The starting design was a 71-residue helical minibinder that lay against a surface of strands and loops on RPABC3, a subunit shared by DNA-directed RNA polymerases I, II and III, here from Exobasidiomycetes. All structures and binding outcomes described here came from computation, and none was measured.

Target sequence: MSASSPILYEVGLAIKNIDPDGKKFDRVSRIVLECPTDSSIKVLLDVAVDLYPLQIGRSINMKLTNSLDRGAGRMDEVSLAERNKDAWRLNGPSLADEADYVMHGKIYKYDETASTIVTAYGSFGGLLMALTAEADTLSRLTVGGNVFLLLK

Starting binder sequence: NKEDAERRIKAAGEYFDKFIDQYLEGGEDEDDAAKRLIKKLKEAYEEAEKNGDEDAAELLYRQITFLEEQQ

A model of the two together, with the target as the first chain:
Amino acid sequence: MSASSPILYEVGLAIKNIDPDGKKFDRVSRIVLECPTDSSIKVLLDVAVDLYPLQIGRSINMKLTNSLDRGAGRMDEVSLAERNKDAWRLNGPSLADEADYVMHGKIYKYDETASTIVTAYGSFGGLLMALTAEADTLSRLTVGGNVFLLLK
Amino acid sequence: NKEDAERRIKAAGEYFDKFIDQYLEGGEDEDDAAKRLIKKLKEAYEEAEKNGDEDAAELLYRQITFLEEQQ
Repeated sequence: MSASSPILYEVGLAIKNIDPDGKKFDRVSRIVLECPTDSSIKVLLDVAVDLYPLQIGRSINMKLTNSLDRGAGRMDEVSLAERNKDAWRLNGPSLADEADYVMHGKIYKYDETASTIVTAYGSFGGLLMALTAEADTLSRLTVGGNVFLLLK
Repeated sequence: NKEDAERRIKAAGEYFDKFIDQYLEGGEDEDDAAKRLIKKLKEAYEEAEKNGDEDAAELLYRQITFLEEQQ
């Protein structure tokens, strides 16, 4: 069975620090996120603060997906839905509907951080991410791969 | 207003992504591409500062520092 889920990576995180370099800006914050149950997982992420309220200790579910649709094969059938406009697009849930914050971007680099730990780097419209985790858990993220980042 | 700020952040971010796409797809060595991107971002940052474009300057500053930490 191929990976039918659009979810490439999912992790529960908590905000541990906001703007760790001490610089404060009105529109964008850099947040440090850590997984409470796995100390090897760390995320540095830029967010547009007007769209997503930040508070140290806030619990966040982060998803990286290759689609906002629930099923990847549905895109080929969009032309039929366009003719019958009401069938596929109206009120159908998408992954974005379940998230509080959505960005679209690309993974552009991997670095080895330790023997089994890697860091994946992404840009979401110029808002940047460094995701450090066990290499095996990031295997579905590829350099040059387009991804959506969803926070709840 | 909030929509205007969101639009400006998106526009500045698209600039960064265009640079990444150009340099990664151009077959340039990654270290050289990163250095060239940082130089271009610093030039854009200085221009934003001169023009008083605080939103662009903020995003560019974060992009520059992020890339420099990877060097």

The binder's first and third helices formed the interface. On helix 1, I9 lay against target R27, F16 covered target S123, G126 and L128, and I20 and L24 rested on target Y108. Binder D17 hydrogen-bonded to target S123 and the G125 backbone, while binder D21 formed a salt bridge with target K106. On helix 3, E58 and R62 met target F25, Q63 hydrogen-bonded to the backbone of target G126, F66 covered target Y121, L128, M129 and A130, and Q70 hydrogen-bonded to target Y108. Each new design mutated the reference, the best binder up to that point.

The first design changed F to V at position 16, L to M at 24, R to I at 62 and Q to Y at 70, and predicted binding was weaker. No reliable pose emerged. Valine offers less surface than phenylalanine, and isoleucine cannot keep binder R62's salt bridge to target D19, but no single mutation could be blamed.

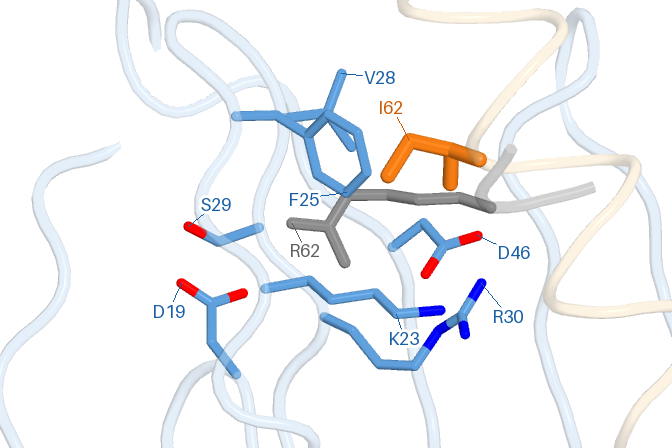
R to I at binder position 62, with target D19, F25 and R30; in the close-ups, old side chains are gray, new ones orange and target residues blue. Dashes in these pictures mark polar contacts in a single prediction; the discussion ignores those that don't recur across predictions.

Changing E to L at position 14 and T to N at 65 left predicted binding about the same. Binder position 14 gave up a faint touch on target G125, and N65 just reached target R30. Such marginal contacts probably counted for little, and the starting design remained the reference.

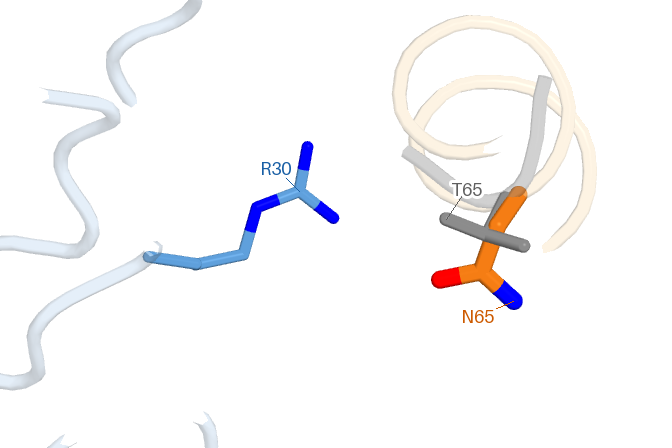
T to N at binder position 65, with target R30.

With L to I at position 24, predicted binding was again essentially unchanged. The isoleucine kept the contact with target Y108 and added target G144. Elsewhere, binder Q70 lost its hydrogen bond to that tyrosine and binder E58 came near the like-charged target D26. Gains and losses may have cancelled, and the mutation was not kept.

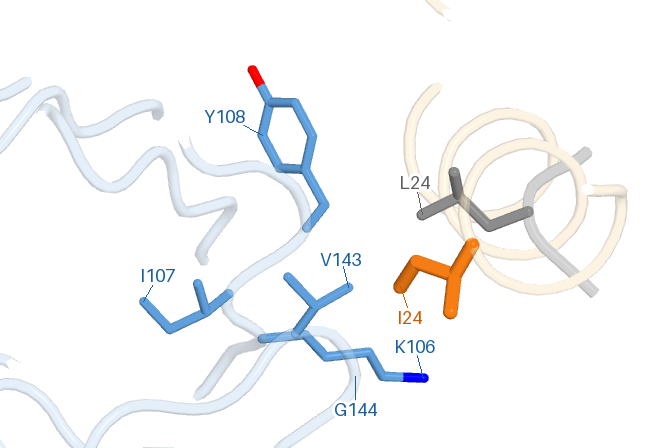
L to I at binder position 24, with target Y108 and G144.

The design with E to F at position 30 was predicted to bind much better. The glutamate, on helix 2, had made no lasting contact, whereas the phenylalanine settled against target Y108 and K109. An aromatic ring suits both a tyrosine and the hydrocarbon stem of a lysine, and this added packing probably explained the gain. The design became the reference.

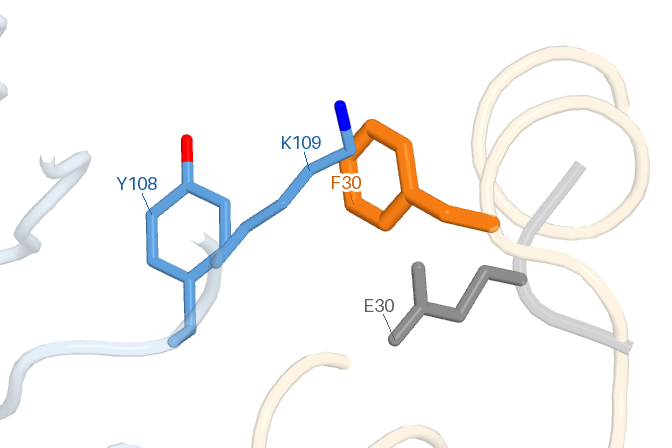
E to F at binder position 30, with target Y108 and K109.

E to Q at position 58 made no appreciable difference to predicted binding. Like the glutamate, the glutamine lay against target F25 and R27 and hydrogen-bonded to the backbone of target R27 and V28, suggesting that this site did not require a charge. The reference stayed as it was.

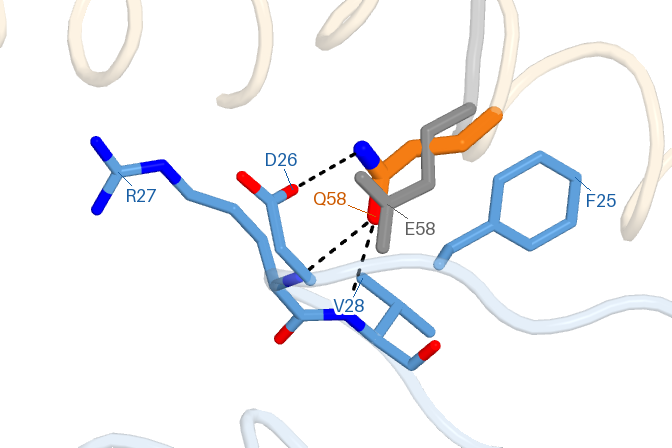
E to Q at binder position 58, with target F25, D26, R27 and V28.

Predicted binding was weaker after D to S at position 17 and F to R at 66. The short serine lost the aspartate's hydrogen bonds to target S123 and the G125 backbone. The arginine still touched target Y121 and L128, but left M129 and A130 and brought positive charge near target R30. Either mutation could have outweighed a new salt bridge between binder R62 and target D46.

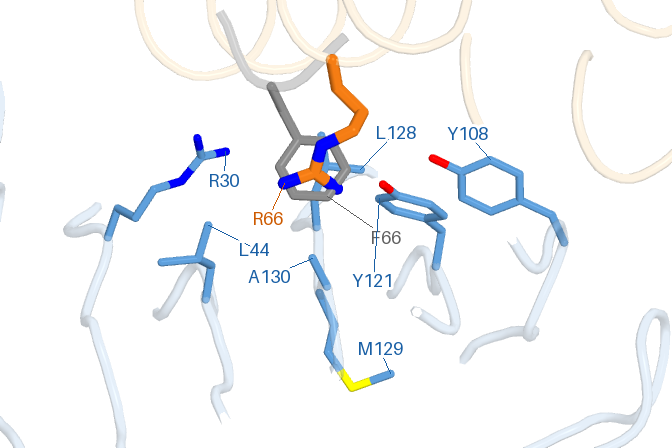
F to R at binder position 66, with target R30, Y121, L128, M129 and A130.

A design carrying Y to F at position 61 and T to W at 65 was predicted to bind worse. Binder Y61 had rested on target K23 and F25, and T65 had hydrogen-bonded to target R30 in the reference. Their replacements only grazed K23 and R30. Both mutations removed a hydroxyl, so small polar groups may have mattered at this edge.

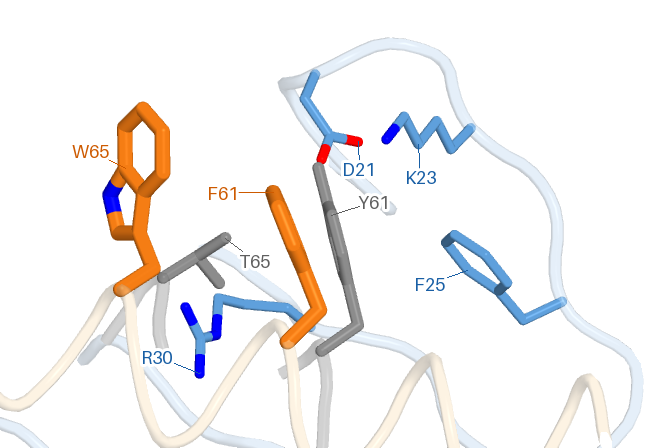
Y to F at binder position 61 and T to W at 65, with target D21, K23, F25 and R30.

F to L at position 30, together with Q to S at 70, weakened predicted binding. The leucine reached target K109 but no longer Y108. The serine stayed against target Y121 and gained a backbone-mediated hydrogen bond with K109. Lost packing on Y108 was a plausible cause, although the mutations were not separated.

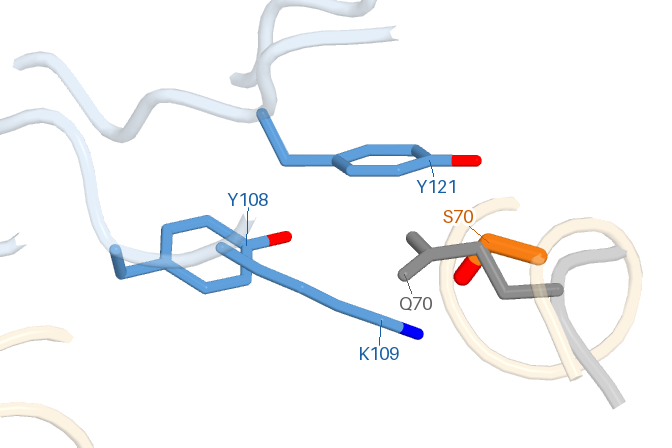
Q to S at binder position 70, with target Y108, K109 and Y121.

The next design combined G to D at position 13, Y to L at 23, F to L at 30 and D to Y at 55, and was predicted to bind far worse. Its placement was too uncertain to assign contacts. The mutations put a charged side chain where glycine had skimmed target G125 and G126, removed aromatic rings near target Y108, and took away binder D55's salt bridge to target R27. Any of these could have contributed.

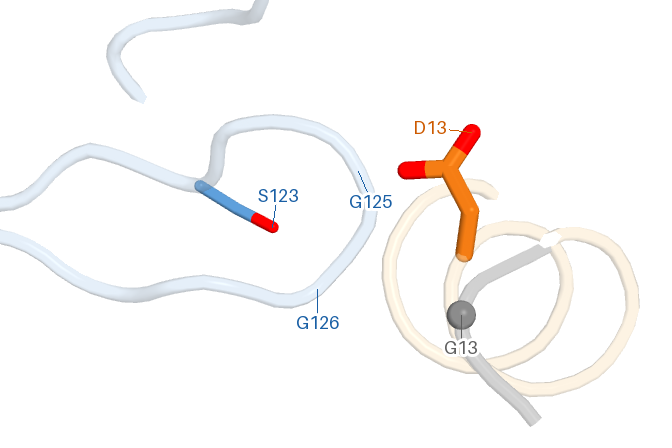
G to D at binder position 13, with target S123, G125 and G126.

With E to Q at position 58, L to M at 59, R to H at 62 and F to M at 66, predicted binding was stronger. Binder M59 lay against target G126 and L127, which leucine had only brushed, and M66 preserved the phenylalanine's contacts. Binder H62 gave up salt bridges to target D19 and D21 but fitted against target F25, V28, R30 and D46. Closer packing, with less positive charge beside R30, may have compensated. Q58 had been neutral alone, and the individual contributions here were unresolved. All four mutations entered the reference.

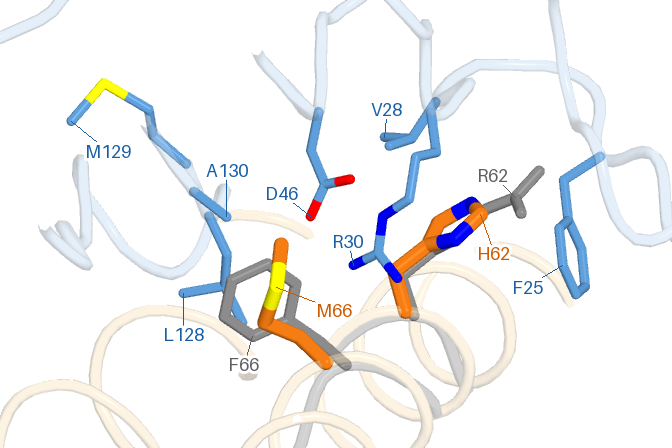
R to H at binder position 62 and F to M at 66, with target F25, V28, R30, D46, L128, M129 and A130.

I to M at position 9 and E to M at 69 gave a design predicted to bind better. Binder M9 lay against target R27, as isoleucine had. Binder M69 reached target L44, where the glutamate had found no steady partner. This nonpolar contact was the more visible gain, though it was not tested alone. Both methionines were carried forward.

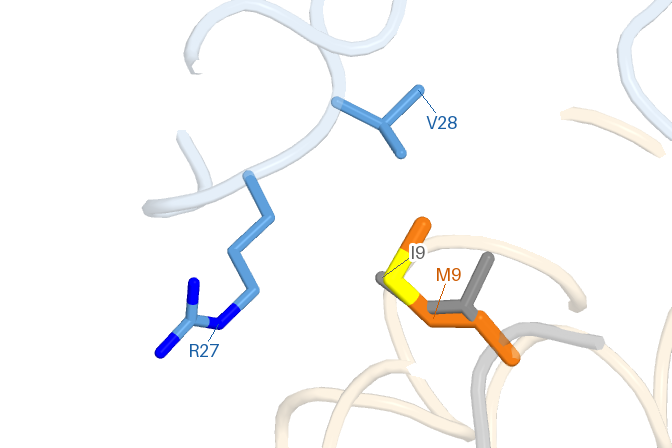
I to M at binder position 9, with target R27 and V28.

After Q to Y at position 58, predicted binding was much weaker. The tyrosine hydrogen-bonded to target D19 and the K23 backbone, abandoning the glutamine's bonds to the backbone of target R27 and V28. Binder E54 and H62 also lost contacts nearby. The bulky ring apparently could not occupy the site that had suited both glutamate and glutamine.

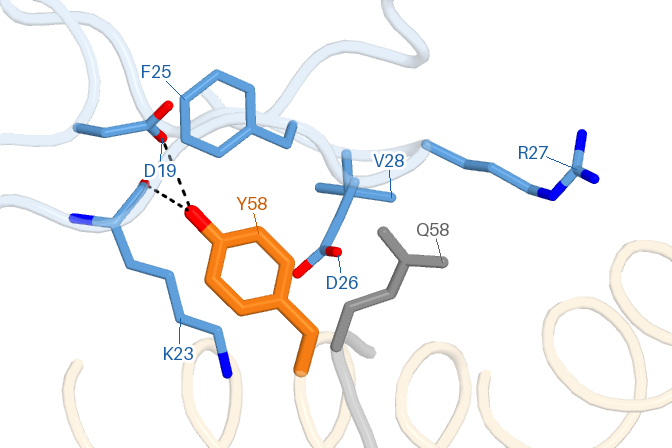
Q to Y at binder position 58, with target D19, K23, F25, R27 and V28.

The design with G to S at position 13 and D to M at 17 was predicted to bind much worse. The serine gained a hydrogen bond to the backbone of target G125, while the methionine touched target S123 without keeping the aspartate's hydrogen bond. Losing that bond, or crowding the target's glycine loop, may have been costly.

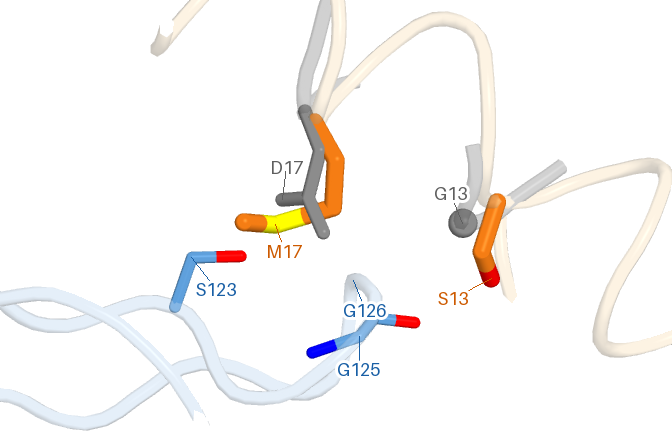
G to S at binder position 13 and D to M at 17, with target S123, G125 and G126.

I to F at position 20 sharply weakened predicted binding. Both side chains rested on target Y108, but with the larger one, binder L24 lost that contact and binder F16 acquired it. The extra bulk seems to have disturbed the arrangement around the tyrosine.

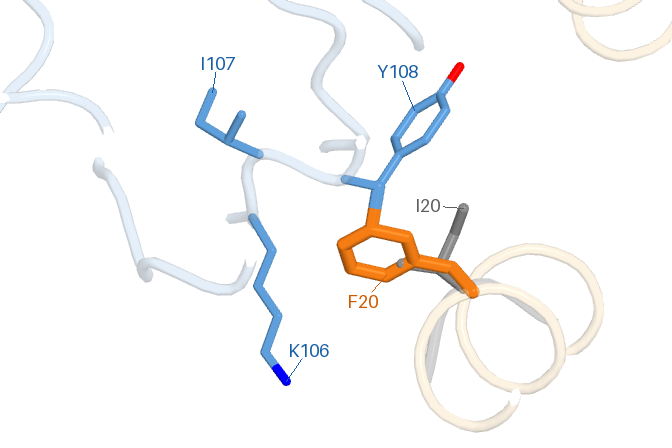
I to F at binder position 20, with target K106, I107 and Y108.

Predicted binding was far weaker with I to Q at position 20 and H to K at 62. No dependable pose was found. Glutamine made a nonpolar partner of target Y108 polar, and lysine replaced the compact ring beside target F25 and R30 with a flexible, charged chain. Charge alone was an incomplete explanation, since earlier references had accommodated arginine there.

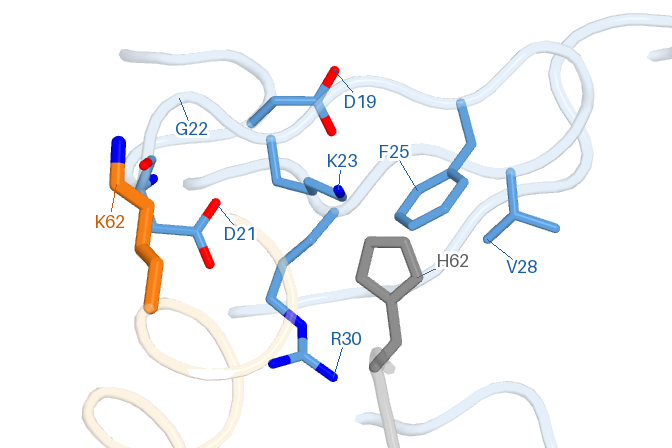
H to K at binder position 62, laid onto the reference pose, with target D19, D21, F25, V28 and R30.

A to E at position 11 and L to F at 60 produced stronger predicted binding. Neither position had a steady contact with the target before or after, so the contacts did not explain the gain. An effect on the binder's own fold was possible. This design became the reference.

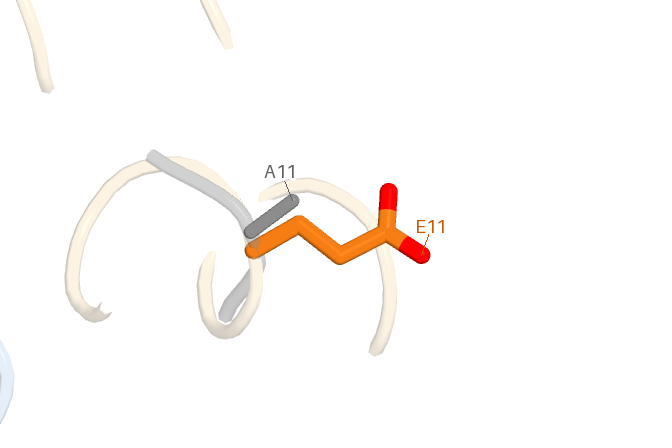
A to E at binder position 11, with no target residue near enough to be drawn.

A design with D to P at position 21, D to S at 55, and M to L at both 66 and 69 was predicted to bind far worse. It could not be placed with confidence. The binder aspartates had formed salt bridges with target K106 and R27, and proline tends to disrupt a helix. Beside these changes, the effect of the leucines could not be judged.

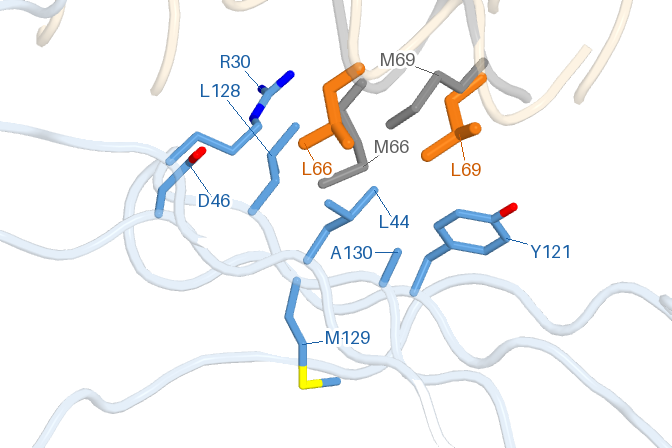
M to L at binder positions 66 and 69, with target R30, L44, Y121 and L128.

F to N at position 16 and F to S at 30 made predicted binding much weaker. The asparagine hydrogen-bonded to target S123 but left L128, and the serine lost hold of target Y108 and K109. Binder D17 also lost its bond to S123. Small polar groups apparently could not replace the broad surfaces of the two rings.

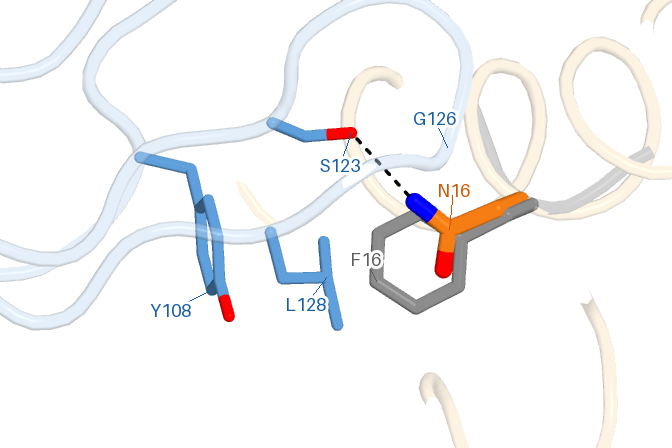
F to N at binder position 16, with target Y108, S123, G126 and L128.

With Q to W at position 63, the binder was predicted to bind much worse. The tryptophan kept the hydrogen bond to the backbone of target G126 and the contact with target L128, while binder D17 slipped off target G125. Crowding was possible, but these modest contact changes did not account for so large a loss.

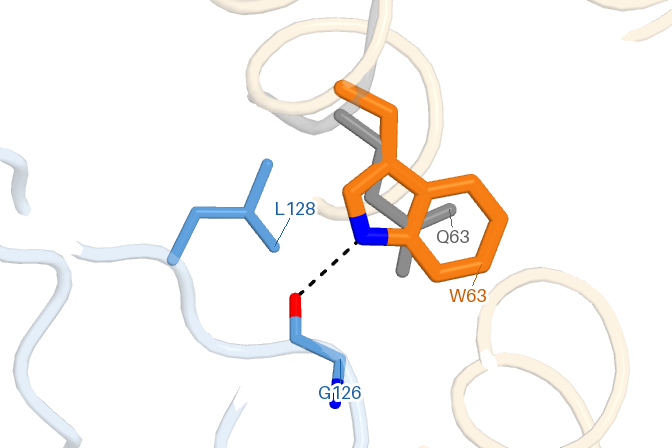
Q to W at binder position 63, with target G126 and L128.

The best design overall was the reference reached with E11 and F60, which also carried M9, F30, Q58, M59, H62, M66 and M69. It had a confidently modelled interface and was predicted to bind far better than the starting design.

Final binder sequence: NKEDAERRMKEAGEYFDKFIDQYLEGGEDFDDAAKRLIKKLKEAYEEAEKNGDEDAAQMFYHQITMLEMQQ

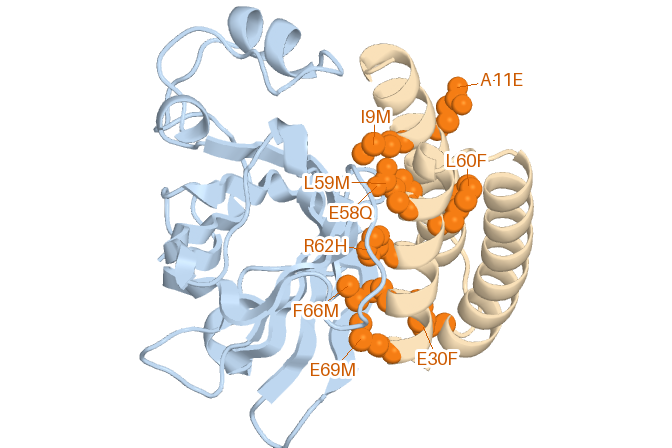
The whole final complex, with the target pale blue, the binder pale orange and the side chains that differ from the start as orange spheres.

For this target, the predictions favored nonpolar packing matched to the available space. The clearest case was target Y108, served by an aromatic ring at binder position 30, isoleucine rather than phenylalanine at 20, and leucine or isoleucine at 24. The patch spanning target L44, Y121 and L127 to A130 was covered by binder F16 and methionines at 59, 66 and 69, with histidine at 62 beside target F25 and R30. Support for these latter choices came from combined mutations.

Around this packing, the predictions favored glutamine or glutamate at binder position 58 for the backbone of target R27 and V28, and glutamine at 63 for that of G126. The best design also kept binder D17 for target S123, D21 and D55 for target K106 and R27, and Y61 and T65 near target K23 and R30. The predictions argued most directly against enlarging binder positions 20, 58 and 63 to aromatic rings. Less directly, they disfavored shrinking the rings at 16 and 30, replacing glycine at 13, removing the interface aspartates, and placing positive charge at 66 beside target R30.